# Designing a minibinder against a Uma2 family endonuclease

The target is a Uma2 family endonuclease from Luedemannella, or possibly one domain of it. The site lies mostly near its N-terminus, where strand residues sit alongside helices and loops.

The target sequence: MLPTLSDVLTQPFTLEYVAELSAADPEHRYELSRGTLTIMPPADDDHNAIVTELIVWLMTGRFTAREVLANSGIRTSRDDGGIGRSPDVMVRVPPREGSGRTVWLDPEDVLLVVEVVSSGSEDLDRIIKPREYAEAGVPWFWRVERDGEPTVMIHRLNGDTYDLVDIVALDELVIRPAPVLDA

The starting minibinder, 67 residues long: MSEKDLPAEVEYDPNSKTIYLKVAPGTPVDALLEIIKEIQEDIKEIVGGKKGNYRKRAKFPTKKKKR

Modelled complex:
């Protein structure tokens, strides 16, 4: 006799299990939210080019390769087995002593999360994930819209929600000095 | 080789091409990968016009055989 779905949902998965899954299947990105695994399709080349451009630009300033991360995990909640997301770009504080194999970063170590909007997942990228990041206390959230010329929507945490503080074309943003992202 | 029914619920959103999956705790990773492979094959066979409500109950063999 298999357990019921109710029985299953009272024994939440761990983010370590999702990390093991991701290592076994590196061609897909996995996220976990309240007992549901999300398996995302591979990103297209335009998406990946935007991610690369942002990472290169961010590293022209004070940030190092250990602080600007692509496709890395953040734990946005400890509740109900955890919520784990893999934002397209993250900027974190410098890693602490000997911590270099952290799969799911603690949100208090994360300064910026960037999501590049994908077709068909607009509500996830525009509503659900920003809410999760804000509740986790991430100071900066950027959303890159790709309808037409790529445009970066820059948000700053204010209490437990984000304020939109700037809208700038990607090609104009990346010729500015890289940001400092202070708390 | 024995077969084990594990409760699994699958939803596929064809707009985002994203799979949402709920499985029993303790499902081995290799068994879950087989489920995911089956889901991806089934998705390729979905007739056009079908909504993003793809549901599946997964079956896969257990690995309790002798060495």
């Amino acid at each position: 006799m298999l357990p019921t779905l109710s029985d299953v949902l009272t024994q939440p998965f761990t983010l370590e299990y999702v990390a093991e899954l991701s290592a076994a299947d590196p061609e897909h990105r996995y996220e976990l939210s309240r007992g549901t695994l999300t398996i995302m399709p591979p990103a297209d080349d335009d998406h990946n080019a935007i991610v690369t451009e942002l990472i290169v630009w961010l590293m022209t300033g004070r940030f190092t390769a250990r602080e600007v991360l692509a496709n890395s995990g953040i734990r946005t909640s400890r509740d109900d087995g955890g919520i784990g997301r893999s934002p397209d770009v993250m900027v974190r504080v410098p890693p602490r002593e000997g911590s270099g194999r952290t799969v799911w970063l603690d949100p208090e170590d994360v300064l910026l999360v960037v999501e590049v909007v994908s077709s068909g997942s607009e509500d996830l990228d525009r509503i659900i994930k920003p809410r999760e990041y804000a509740e986790a206390g991430v100071p900066w959230f950027w959303r890159v819209e790709r309808d037409g010329e790529p445009t970066v929507m820059i948000h700053r945490l204010n209490g437990d929600t984000y304020d939109l503080v700037d809208i700038v074309a990607l090609d104009e943003l990346v010729i500015r000095p890289a940001p400092v992202l202070d708390a | 080789m024995s077969e084990k029914d594990l409760p699994a619920e699958v939803e596929y959103d064809p707009n985002s091409k994203t799979i949402y999956l709920k499985v029993a705790p303790g499902t081995p990773v290799d068994a879950l990968l087989e489920i995911i492979k089956e889901i991806q094959e089934d998705i390729k066979e979905i007739v056009g016009g079908k909504k993003g409500n793809y549901r599946k109950r997964a079956k896969f063999p257990t690995k309790k055989k002798k060495r």

The structures and outcomes described here come from a structural model, so they are plausible predictions that no experiment has checked.

At the start, the binder's second strand pairs with the target's backbone at L37 and I39. The binder's first helix lies against target Y17, L21 and Y30. Every change below is made to the binder, on top of the best design so far.

## The paired strand and its surroundings

The predicted effect of K17E+L21I+V29K on binding, judged against the starting design, is neutral. Binder I21 keeps the backbone hydrogen bond to target L37 and adds side-chain contact with it, while E17 rests on target P41 as the lysine did. In the helix, K29 gives up the valine's contacts with target E20 and L21 but forms a backbone hydrogen bond to Y17. Gains and losses may cancel, and the starting design stays.

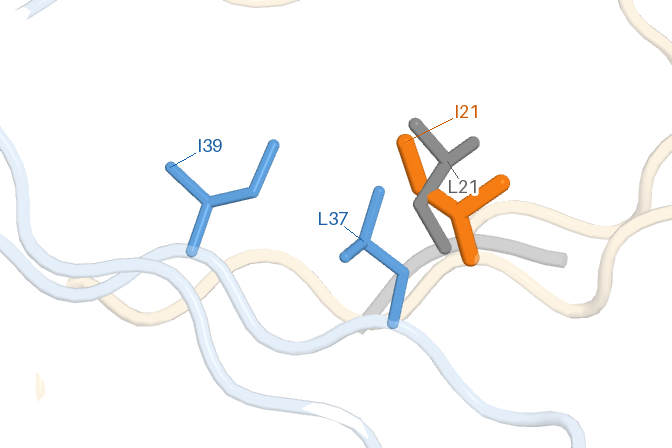
L21I beside target L37 and I39, with the old side chain in gray, the new one in orange and target residues in blue. Each close-up shows one of several predicted models, with close polar atoms joined by dashes; the discussion ignores those that don't recur across predictions.

With R57D, the binder is expected to bind the target much as before. Neither side chain at this third-strand position makes steady contact with the target, which could explain why reversing the charge matters so little. The change is not kept.

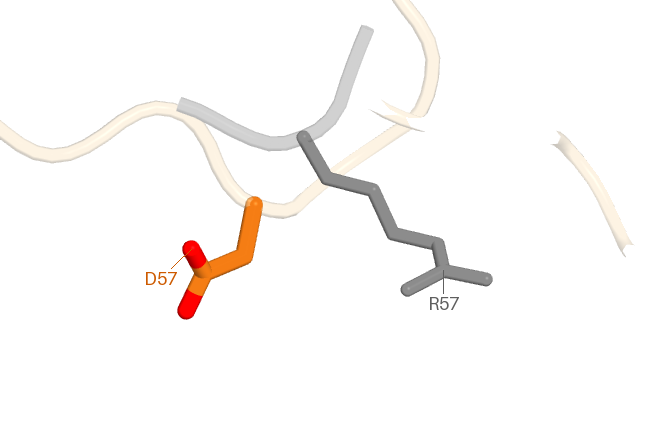
R57D, with the old binder laid onto the new pose and no target residue close enough to draw.

## The loop and helix facing target Y17

P25S+P28S+Q40E is a predicted improvement on the starting design. Binder S25 only grazes the target, where the proline lay against V8 and Q11. S28, however, gains a backbone hydrogen bond to target Y17, possibly because serine has the backbone NH that proline lacks. E40 keeps the glutamine's hydrogen bond to target H28, and binder T18 and L21 settle onto target M40 and I39. The credit cannot be divided among the changes, and all three carry forward.

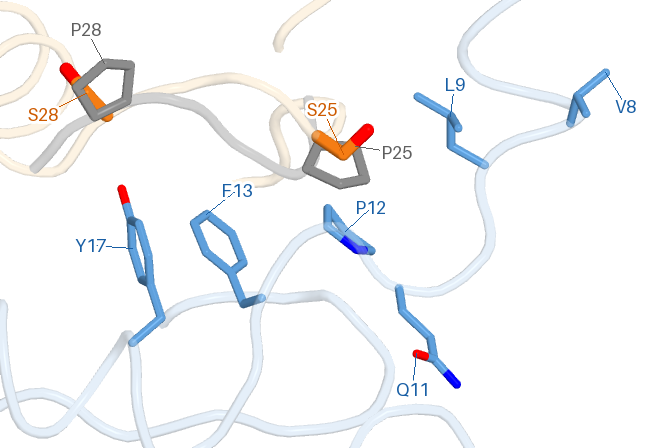
P25S and P28S near target V8, L9, Q11, P12, F13 and Y17.

The S2G+L21D+S28A variant is predicted to bind far less tightly than the best design so far. The model cannot place it reliably, so only the old contacts offer clues. Binder L21 pairs with target L37 and leans on I39, and aspartate would put a charge into that greasy spot. This is a likely culprit, though S28A also alters a residue bonded to target Y17. Position 2 had no steady contact to lose.

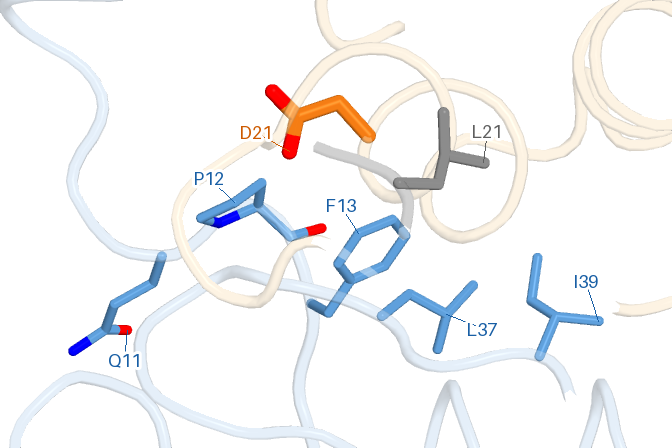
L21D near target F13, L37 and I39, with the variant laid onto the earlier design's pose.

Should D13E+A24M+I36E be made, recognition of the target is predicted to deteriorate sharply. Again no trustworthy pose emerges. Binder D13 and A24 have little or no contact beforehand, whereas I36 sits against target Y30 and I39. Burying a glutamate against those side chains would be costly, which makes I36E the natural suspect.

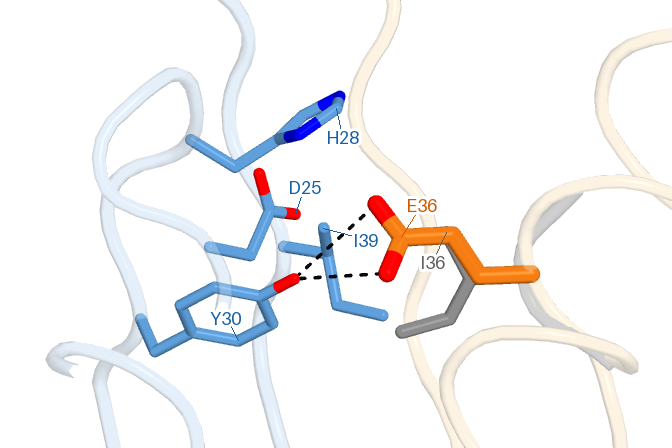
I36E near target D25, H28, Y30 and I39.

The computed effect of S2L+I19M+V29A on binding is a large reduction, with the binder's position left uncertain. Binder I19 both pairs with and presses against target I39, and methionine is more flexible and less suited to a strand. Alanine at 29 would cover less of target Y17, E20 and L21 than valine does. Either could contribute, and the effect of S2L cannot be separated from theirs.

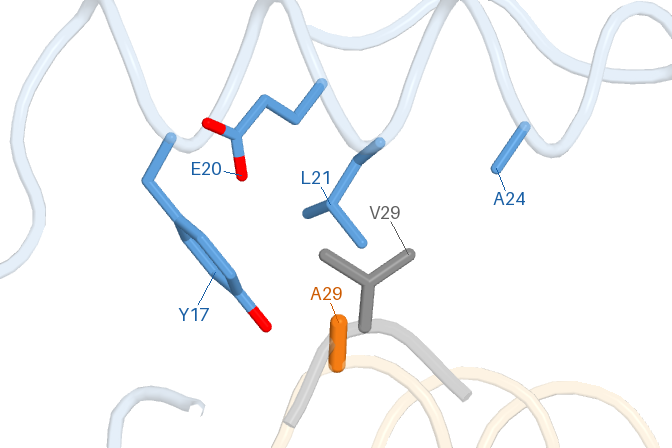
V29A facing target Y17, E20, L21 and A24.

With K22R+S25P+V29K, the binder is predicted to bind less avidly. R22 actually does more than the lysine, touching target L9 and hydrogen bonding to T36 and the backbone of R34. The restored P25 returns to target V8. But K29 lacks the valine's contact with target E20, and binder S28 loses its bond to Y17. That loss may matter, though V29K is hard to blame alone, since it also appeared in a neutral variant. The best design so far is still P25S+P28S+Q40E.

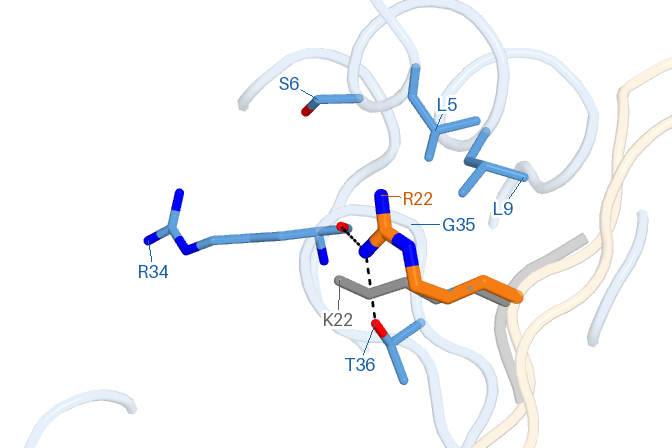
K22R among target L5, S6, L9, R34, G35 and T36.

## The binder's sheet and the target's G120 loop

P7L is predicted to improve on the best design so far. Neither proline nor leucine holds a steady contact here. The gains appear elsewhere: binder N15 hydrogen bonds to the backbone of target G120, and binder K51 forms a salt bridge with target E122. Proline fits poorly in most strands, so leucine may help indirectly by regularizing the binder's first strand. P7L is kept.

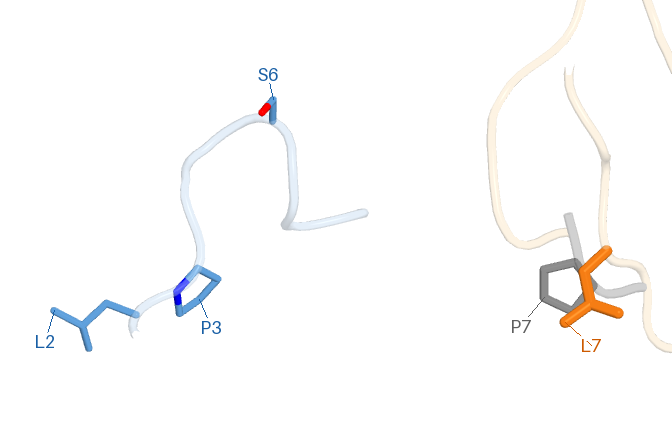
P7L near target L2, P3 and S6.

The S16Y+K17S+A24E variant is expected to bind much less tightly than the best design so far, and it has no dependable pose. Binder K17 had been lying on target P41, with S16 just brushing it. Serine may be too short to replace the lysine, and tyrosine may crowd the adjoining loop. A24E adds a charge near target L9. Which of these does the damage is unresolved.

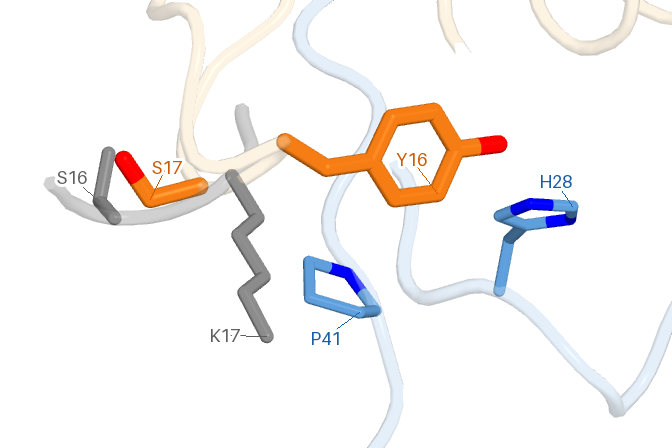
S16Y and K17S near target H28 and P41, with the variant laid onto the earlier design's pose.

Should N15R+Y20F+G48P be made, recognition of the target is expected to improve. Binder R15 rests against target G120 in place of the asparagine's hydrogen bond. F20 keeps the ring on target T36 and T38 but no longer reaches L124, and P48, like the glycine, has no steady contact. The salt bridge to target E122 also disappears, so the contacts do not explain the gain. Proline might stiffen the binder's loop, but that is a guess. All three changes carry forward.

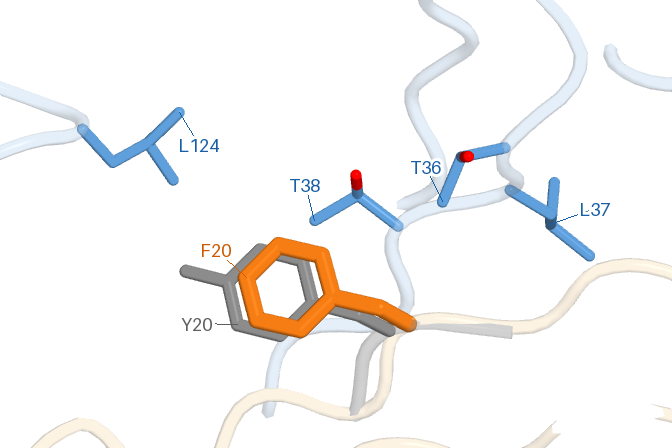
Y20F beside target T36, L37, T38 and L124.

## The helix face and the target's N-terminus

The modelled effect of E9D+L32F+E40F on binding is a large reduction. The binder shifts on the target. F32 reaches target L37 but leaves Y17, while binder L21 loses target I39 and binder V23 loses P12 and F13, which suggests that the larger ring disturbs a close fit. F40 touches target H28 but cannot make the glutamate's hydrogen bond, and the shorter D9 no longer rests on target L5.

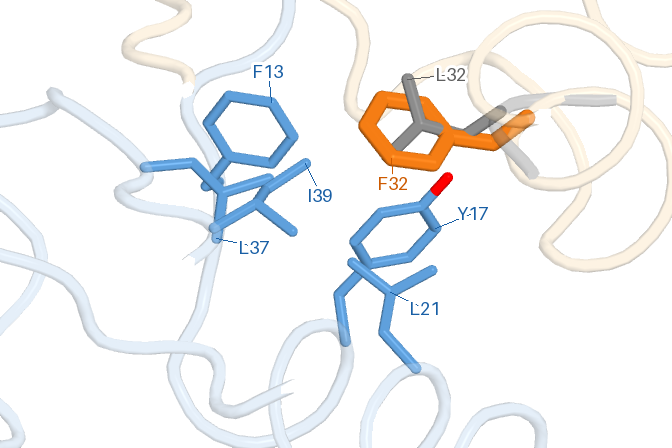
L32F among target F13, Y17, L21, L37 and I39.

With E9R, the binder is expected to hold the target less avidly. Binder E9 lies against target L5, whereas arginine finds no steady partner, and a new contact between binder K22 and target G35 evidently does not compensate. Since aspartate also lost touch with L5, glutamate may have the length and charge that suit this position. E9 stays.

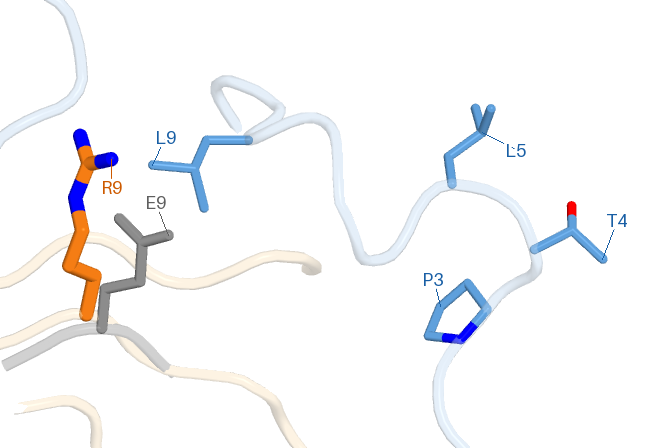
E9R near target P3, T4, L5 and L9.

S25L+V29F+L33R is predicted to fall far behind the best design so far. Binder L25 only skims the target, like the serine, and F29 meets the same target residues as the valine: Y17, E20 and L21. R33, though, abandons the leucine's contacts with target L21 and D25. Binder S28 also loses its bond to target Y17, and binder L21 slips off I39. Extra bulk at 29 and charge at 33 may together unseat the helix.

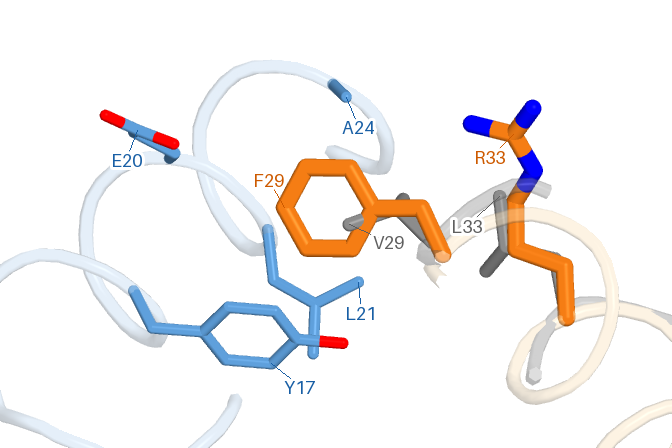
V29F and L33R opposite target Y17, E20, L21 and A24, with the old binder laid onto the new pose.

The A24E+S28A+E40R variant is predicted to bind far less tightly than the best design so far. Binder A28 loses the bond to target Y17. That bond used the backbone, so serine may help by shaping the loop. R40 still hydrogen bonds to target H28, and E24 makes only glancing contact with L9. Along the strand, binder T18 and L21 lose target M40 and I39. Both A24E and S28A have appeared in other poor variants, but never alone.

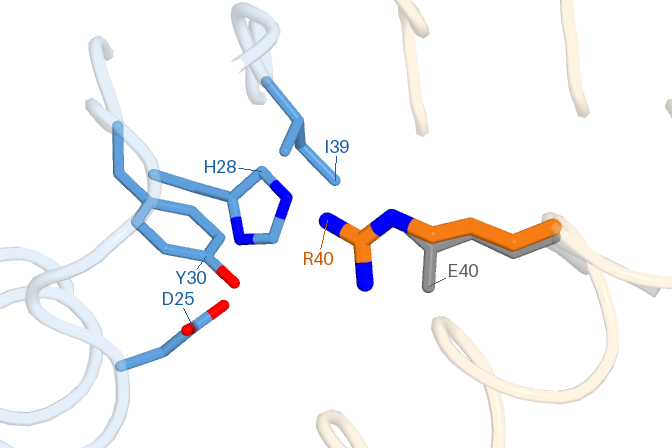
E40R near target D25, H28, Y30 and I39.

## Side chains across the binder's sheet

Should L7I+A24M+R57W be made, recognition of the target is predicted to weaken. Binder I7 gains firmer contact with target L5, and M24 with L5 and L9. W57, however, loses a hydrogen bond that R57 makes to the backbone of target P3. That bond was absent when R57D proved neutral, so the arginine may matter more in this background. The added hydrophobic contact brings no net gain, and the variant is dropped.

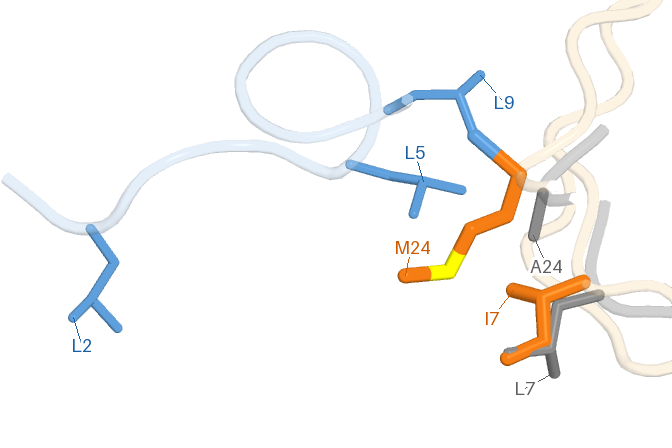
A24M and L7I near target L2, L5 and L9.

The predicted effect of F20A on binding is a large reduction. The binder's phenylalanine covers target T36 and T38, which alanine can hardly reach. Its neighbors suffer too: binder L21 loses side-chain contact with target L37 and I39, and binder K22 with T36. New hydrogen bonds from binder S25 to the backbone of target L9 do not make up for it. As the only change, F20A suggests that the ring helps seat the whole strand.

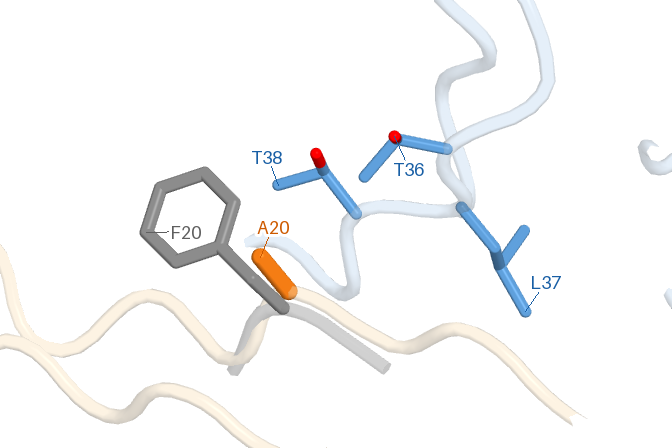
F20A over target T36, L37 and T38.

## What this target wants

The best design overall carries P7L+N15R+Y20F+P25S+P28S+Q40E+G48P. It is predicted to bind far better than the start, with a confidently modelled interface.

Its sequence: MSEKDLLAEVEYDPRSKTIFLKVASGTSVDALLEIIKEIEEDIKEIVPGKKGNYRKRAKFPTKKKKR

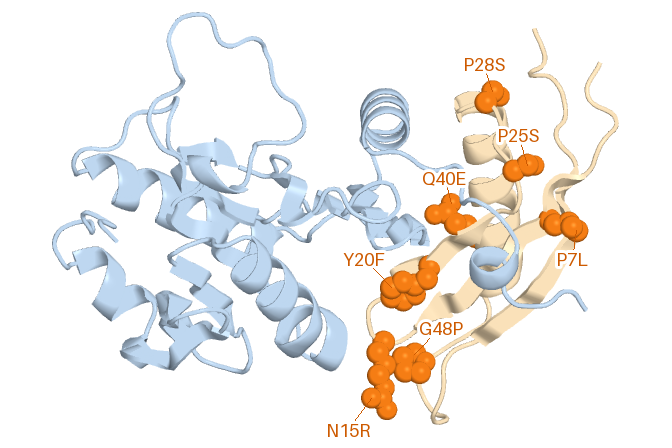
The final complex, with the target in pale blue, the binder in pale orange and the side chains that differ from the start as orange spheres.

The predictions favor a binder strand that pairs with target L37 and I39 through hydrophobic residues at 19 and 21. Between them, position 20 wants an aromatic ring over target T36 and T38, the clearest lesson from a single change. Binder K17, T18, K22 and V23 extend the contact on either side.

On the helix, the predictions favor aliphatic side chains at binder 29, 32, 33 and 36, covering target F13, Y17, L21, Y30 and I39. The preferred design also has serine at 28 for the backbone bond to target Y17, and glutamate at 40 facing H28, though neither was tested alone. At the rim, the model prefers glutamate at binder 9 against target L5 and leucine over proline at 7, with R57 reaching the backbone of target P3.

The things to avoid are alanine at binder 20 and arginine at 9 and, on the evidence of combined changes, charges at 21, 33 or 36 and bulky rings at 29 or 32. Extra contacts at the rim are not predicted to pay when the central strand or helix loses its fit.